# A helical minibinder against an LprI-like domain

A glutamate at the edge of a methionine-rich patch gives this site its character, setting a charged group directly beside an oily surface. It belongs to the target, a lysozyme inhibitor LprI-like N-terminal domain-containing protein from Methylotuvimicrobium. All structures and binding effects described here are model predictions, and experiments might show otherwise.

Target sequence: MRTRMKIYKSIFSLMAFGLTGPVMANIETEPHPTDIKYEACMEKTNGYPAMMNCIEIANSEWQKEMSVIYGKLQSRLKPEDSPALESAQKAWQAYHDAEFALYNAMQDGEEVDAFMFAEKKMRVIGDRTKELQNFSDYVFLAEPEQ

Starting binder, a 63-residue minibinder with two helices: VLTEEEKEEERKELELKLQYLQYRYREPMSSPFGGSEEGIKEARRLIKQMEEIIKALEELEKQ

This is the structural model for those sequences.
Amino acid sequence: MRTRMKIYKSIFSLMAFGLTGPVMANIETEPHPTDIKYEACMEKTNGYPAMMNCIEIANSEWQKEMSVIYGKLQSRLKPEDSPALESAQKAWQAYHDAEFALYNAMQDGEEVDAFMFAEKKMRVIGDRTKELQNFSDYVFLAEPEQ
Amino acid sequence: VLTEEEKEEERKELELKLQYLQYRYREPMSSPFGGSEEGIKEARRLIKQMEEIIKALEELEKQ
Repeated sequence: MRTRMKIYKSIFSLMAFGLTGPVMANIETEPHPTDIKYEACMEKTNGYPAMMNCIEIANSEWQKEMSVIYGKLQSRLKPEDSPALESAQKAWQAYHDAEFALYNAMQDGEEVDAFMFAEKKMRVIGDRTKELQNFSDYVFLAEPEQ
Repeated sequence: VLTEEEKEEERKELELKLQYLQYRYREPMSSPFGGSEEGIKEARRLIKQMEEIIKALEELEKQ
């Protein structure tokens, strides 16, 4: 609770100074190593099997990183706060599972559609992983050692 | 020298990659990052890659 308020206060202060655009996006612009590897893989590959392999590698890395950061958050949170993390993660998963079912129903069966769908699913996992990593860094940096 | 079958396979691979890059190009320009310095850099990188694929397709047609 206290740590979340510090994050929001910092964001509000930057906006109050009249900075343009999403200040949070500008602050968090450093490329993630998994994204760098994915883009390098895609730049040197063509054709459906090779391009799908780039997605599979990145997806495996994101899933592993998400598992690691989720466990870290669970171990650092107070027991009374752990249900909020669990509830947020379940809601995130349920929302995106429903969106994936909708997207899959709308596909035309083209190879590019299947690839873009797989990439979208990988990016959803990656984006959540980064969000959890940012929460961990922000929350625990502002309140070191409990 | 490629056979006709090999040229057709390479053409299909390059066309798939071009479709992917075109899709990616539209996403950066329509996202919250589209007008940012980082979004502009990404768009330029994608354009360069698309140009390289188009050149490869043109060279393939000449064979």

Each design is made from the best one so far, called the parent, and is compared with it. All mutations are in the binder.

## Around the target's Met42 and the adjoining loop

The first design carries Lys17→Pro. In the parent, the lysine hydrogen-bonds to the target's Asn46 and to the backbone of Met42 and Thr45, while resting against Met42, Asn46 and Met51. The mutation weakens predicted affinity and is dropped. No reliable binding pose emerges, probably because proline cannot supply those hydrogen bonds and also disturbs the binder's first helix.

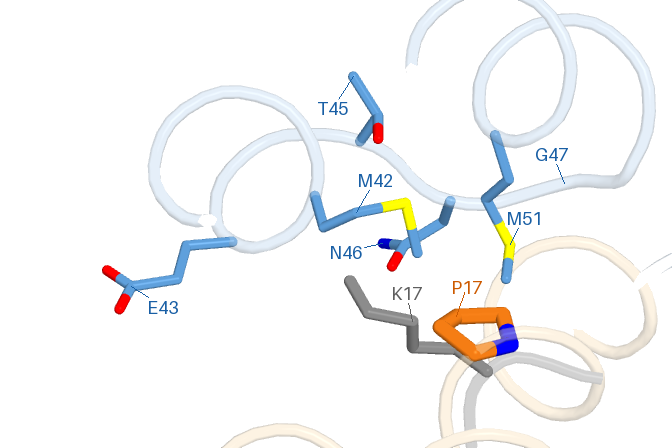
Lys17→Pro near the target's Met42, Thr45, Asn46 and Met51, with the old side chain in gray, the new one in orange and target residues in blue. Only one of the repeated predictions is pictured each time, with dashes for its possible hydrogen bonds; the text counts only contacts that most of the models share.

Gln49→Lys replaces a residue of the second helix that lies against the target's Glu43. The model suggests that this hinders recognition, so the parent stands. The variant cannot be placed with confidence. A lysine might be expected to suit a neighbouring glutamate, and the contacts do not explain the loss.

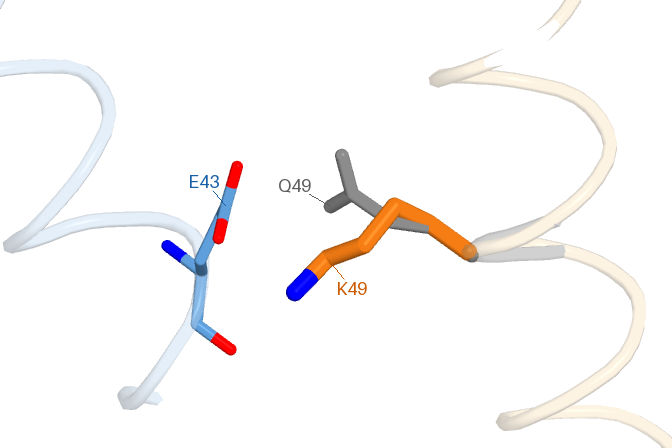
Gln49→Lys beside the target's Glu43.

Tyr20→His alters a ring that nestles among the target's Met42, Met51, Phe115, Met116 and Glu119 and hydrogen-bonds to that glutamate. The modelled interface is greatly weakened, and tyrosine stays. Although the variant's pose is uncertain, a shorter, more polar ring plausibly fails both to cover the methionines and to reach the carboxylate.

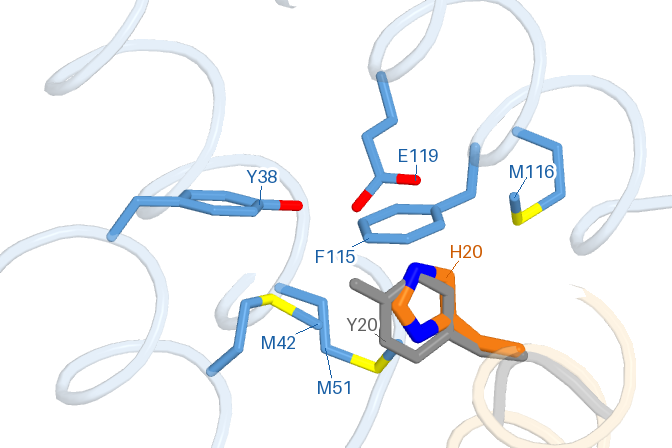
Tyr20→His among the target's Met42, Met51, Phe115, Met116 and Glu119.

Glu13→Thr changes a residue lying against the target's loop at Asn46 and Gly47. Should the binder carry it, affinity is expected to fall sharply, and it is not kept. There is no dependable pose to inspect. Threonine is short and branches close to the backbone, so it may fit the loop poorly or unsettle its own helix.

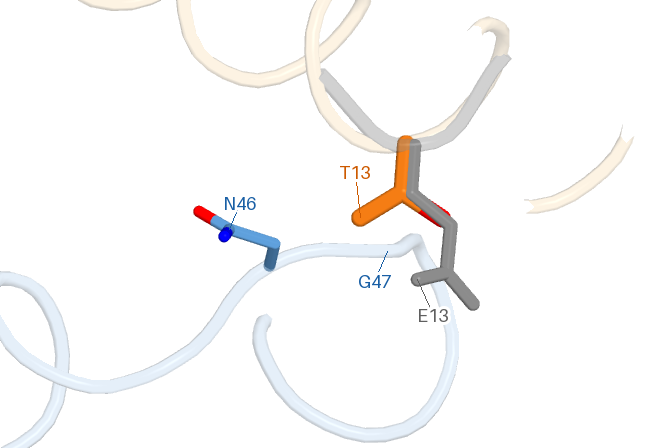
Glu13→Thr beside the target's Asn46 and Gly47.

The next design combines Tyr20→Glu with Gln49→Glu, replacing both the ring in the target's methionine patch and the amide beside its Glu43. Predicted affinity is far lower, and the parent is retained. No convincing complex forms in the model. Each new carboxylate could be repelled by a target glutamate, Glu119 or Glu43, and the aromatic packing would be lost, but the two mutations cannot be judged separately.

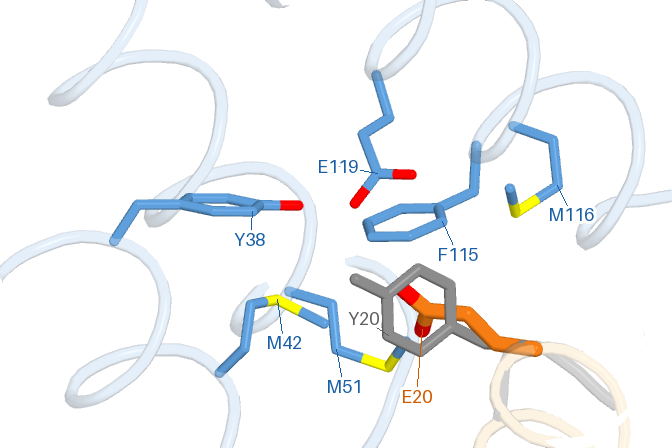
Tyr20→Glu among the target's Met42, Met51, Phe115, Met116 and Glu119.

Lys17→Arg returns to the lysine that hydrogen-bonds to the target's Met42, Thr45 and Asn46. The model suggests that recognition suffers badly, so lysine remains. The pose is again unresolved. Since arginine keeps the positive charge, the site probably selects for shape as well: a compact amino group may fit between the backbone oxygens where a broad guanidinium cannot.

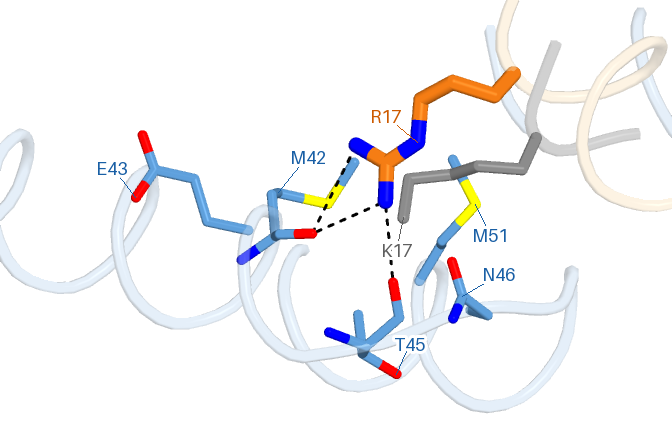
Lys17→Arg near the target's Met42, Thr45, Asn46 and Met51.

## Along the target helix from Glu111 to Arg123

Tyr23→Lys replaces a ring whose only partner is the target's Met116. According to the model, the interface strengthens, and this design becomes the parent. The lysine lies against the target's Val112 and Met116 and forms a salt bridge with Asp113. It probably suits this spot because its hydrocarbon stem covers nonpolar surface while its tip meets an acid.

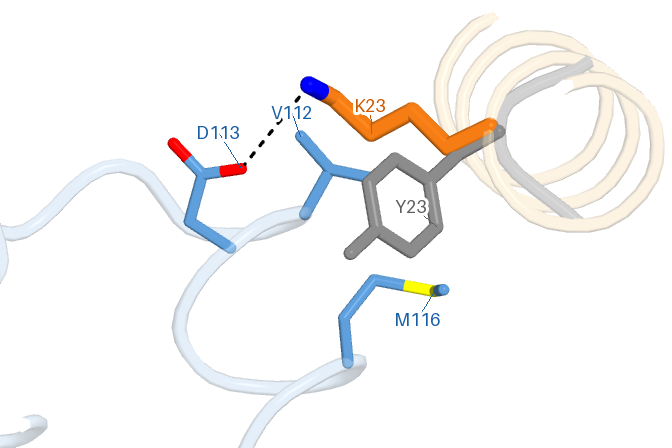
Tyr23→Lys beside the target's Val112, Asp113 and Met116.

Leu16→Phe enlarges a side chain that, in the current parent, touches the target's Gly47, Tyr48, Glu111 and Val112. With this mutation, affinity is expected to rise, and it is carried forward. The ring keeps those partners and also reaches Met51 and Phe115, which suggests that it fills the hollow more completely. Elsewhere, the binder's Glu13 gains a backbone-to-backbone hydrogen bond with the target's Gly47, and its Ile47 and Ile54 meet the target's Met15 and Tyr8, respectively.

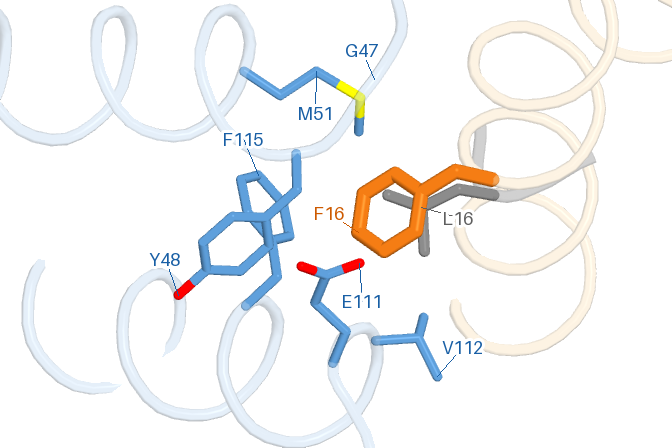
Leu16→Phe among the target's Gly47, Tyr48, Met51, Val112 and Phe115.

Glu15→Val and Phe16→Asn are made together. The glutamate forms a salt bridge with the target's Arg4 and both hydrogen-bonds to and rests on Tyr8, while the phenylalanine occupies the hollow just described. The pair greatly weakens predicted affinity and is discarded. No trustworthy pose is found. A small amide is probably a poor substitute in a largely nonpolar hollow, but valine also gives up polar bonds, so either mutation could be responsible.

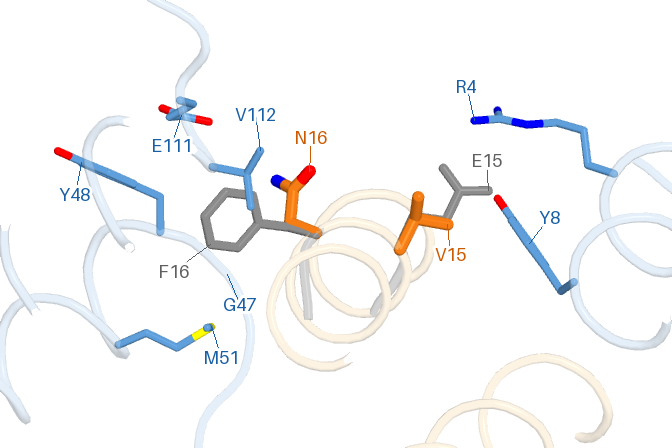
Glu15→Val and Phe16→Asn, with the target's Arg4, Tyr8, Tyr48, Met51 and Val112.

Tyr20→Asp again removes the ring that covers the target's methionines and bonds to Glu119. The model suggests severely impaired recognition, and the parent is unchanged. The complex has no well-defined pose. As with histidine and glutamate, the likely shortcoming is too little reach and nonpolar surface, and aspartate also brings a negative charge toward Glu119.

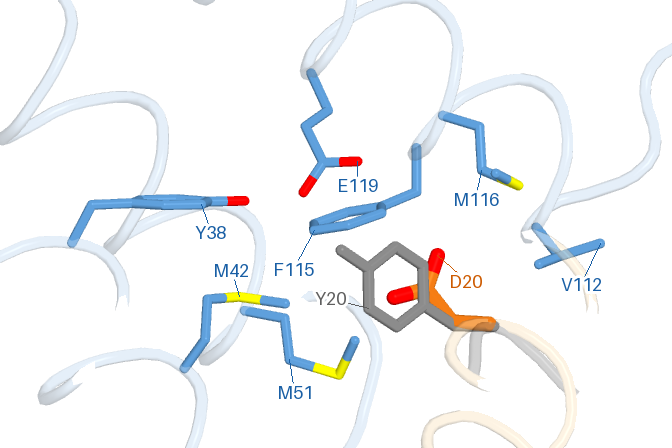
Tyr20→Asp among the target's Met42, Met51, Phe115, Met116 and Glu119.

Another design pairs Lys23→His with Arg24→Tyr. The lysine touches the target's Val112 and Met116 and pairs with Asp113, while the arginine, in this parent, sits near the like-charged Arg123. The computed interface is much weaker, and neither mutation is kept. Histidine retains only Met116, and the new tyrosine leans on Met116 and hydrogen-bonds to Glu119. The binder's Ile40 and Glu58 also lose their packing against the target's Val23 and Lys9, respectively. The missing salt bridge to Asp113 may outweigh the tyrosine's gains, although this design isolates neither mutation.

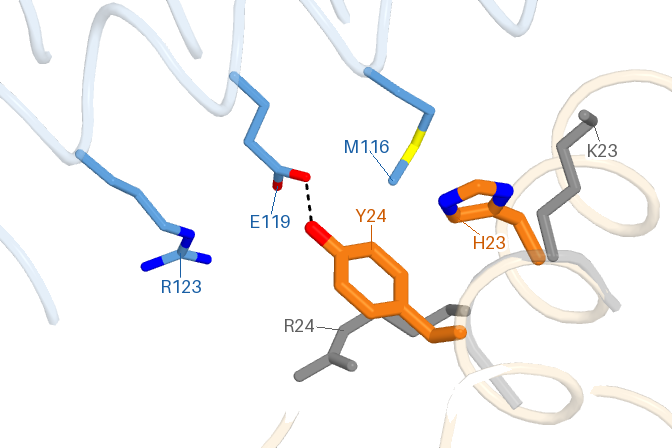
Lys23→His and Arg24→Tyr near the target's Met116, Glu119 and Arg123.

## The rim and the target's N-terminal helix

Glu13→Gln removes the charge from the residue that lies on the target's Asn46 and Gly47 and bonds to the Gly47 backbone. Affinity is expected to hold steady, so the parent stays. Glutamine preserves these contacts, although the binder's Lys23 slips off the target's Met116. Taken with the threonine result, this suggests that length and an unbranched base matter more here than charge.

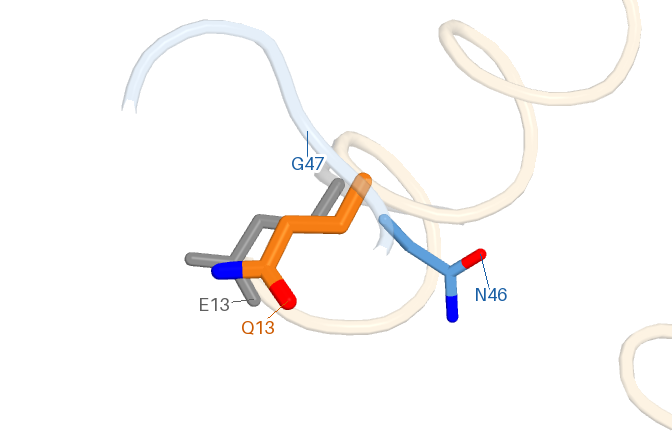
Glu13→Gln beside the target's Asn46 and Gly47.

Glu38→Leu and Glu58→Ile both alter the second helix. The former glutamate only grazes the target's Thr29, and the latter touches Met5 and Lys9, forming a salt bridge with the lysine. Predicted affinity is about the same, and the pair is not adopted. The leucine brushes the target's Val23 and Asn26, the isoleucine keeps only Met5, and the pose shifts. The binder's Ile54 gains the target's Ile11 and Met15, while its Glu15 loses the salt bridge to Arg4. These and other small exchanges may cancel out.

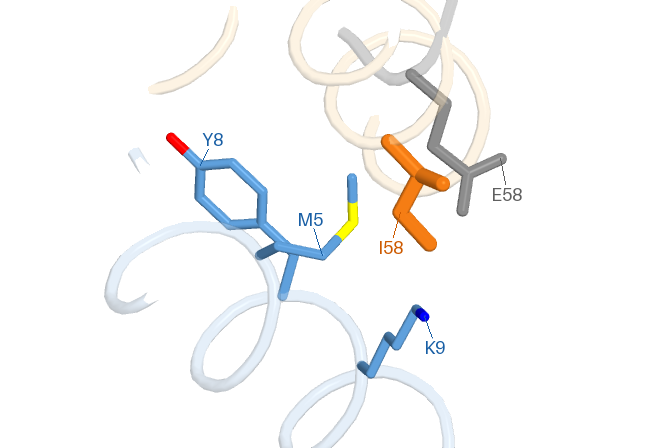
Glu58→Ile near the target's Met5, Tyr8 and Lys9.

Gln19→Leu changes a residue resting on the target's Val112. The model suggests that recognition is essentially unaffected, and glutamine is retained. Leucine touches the same valine and finds no further partner, so the extra hydrophobicity apparently has little to act on.

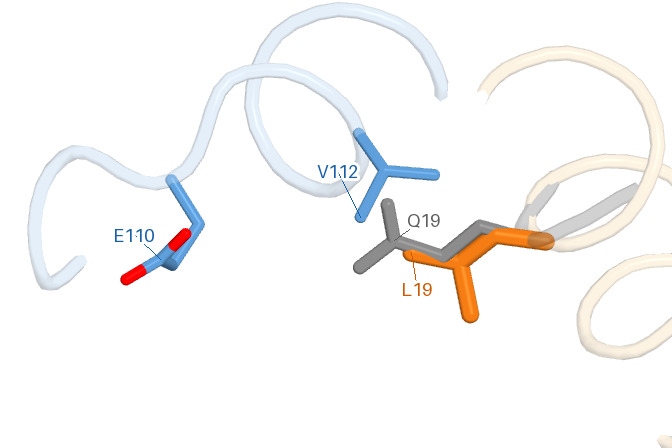
Gln19→Leu near the target's Glu110 and Val112.

Gln22→Met replaces a side chain lying against the target's Met15. The modelled interface is about as strong as before, and the parent stands. Methionine adds the target's Ile11, and the binder's Tyr25 and Leu57 pick up the target's Leu19 and Met5, respectively. However, the binder's Gln19 and Ile54 part from the target's Val112 and Tyr8, so packing seems to be redistributed without net gain.

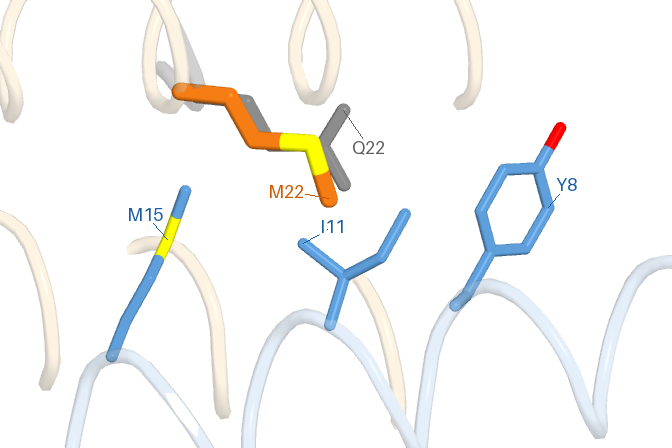
Gln22→Met near the target's Tyr8, Ile11 and Met15.

Glu27→Trp puts a large ring in place of a residue that only skims the target's Met116. Should the binder carry it, predicted affinity barely moves, and it is left out. The tryptophan makes no lasting contact with the target, probably because this position lies too far toward the rim for bulk to help.

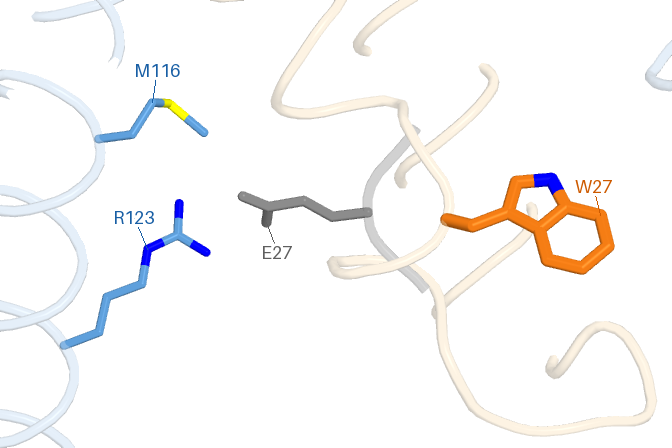
Glu27→Trp near the target's Met116 and Arg123.

Val1→Gly and Met50→Ala shrink two side chains. The valine has no steady contact with the target, whereas the methionine lies against its Phe12 and Met15. The pair improves predicted affinity and is carried forward. Glycine likewise makes no steady contact, and alanine keeps only Met15. The binder's Arg24 gains a salt bridge with the target's Glu119, and its Arg11 and Met29 meet the target's Arg4 and Leu19. In exchange, the binder's Glu15 loses its salt bridge to the target's Arg4, and its Gln22 and Tyr25 lose packing and a backbone hydrogen bond, respectively, with Met15. A smaller residue at position 50 may let the helices settle differently, but neither mutation is tested alone.

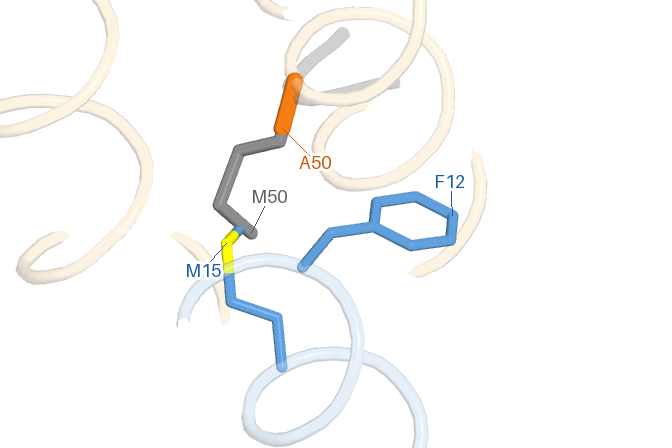
Met50→Ala beside the target's Phe12 and Met15.

## The interface as a whole

The best design carries Val1→Gly, Leu16→Phe, Tyr23→Lys and Met50→Ala. It is predicted to bind far better than the starting binder, and its interface is modelled with confidence.

Final sequence: GLTEEEKEEERKELEFKLQYLQKRYREPMSSPFGGSEEGIKEARRLIKQAEEIIKALEELEKQ

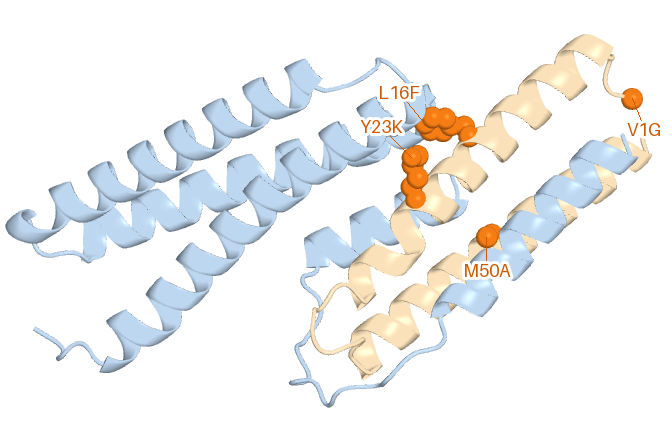
The final complex, with the target in pale blue, the binder in pale orange and side chains that differ from the start as orange spheres.

The predictions favor an interface carried by the binder's first helix. Position 16 does best with a phenylalanine that fills the hollow by the target's Tyr48, Met51 and Phe115. Position 17 calls for lysine to bond with the target's Met42, Thr45 and Asn46, and position 20 for a tyrosine that covers the methionines and reaches Glu119. Lysine is preferred at position 23, opposite the target's Asp113, and position 13 accepts either glutamate or glutamine. On the second helix, glutamine is favored over lysine at 49, and alanine at 50 is supported only in company with glycine at 1.

The substitutions to avoid, on these predictions, are threonine at 13, proline or arginine at 17, and histidine or an acid at 20. Asparagine at 16 and histidine at 23 are also suspect, though each is seen only alongside another mutation. Added hydrophobicity at 19, 22 and 27, or at 38 and 58 together, brings no computed gain. The model instead favors side chains whose shape and polarity match the central patch and its acidic border.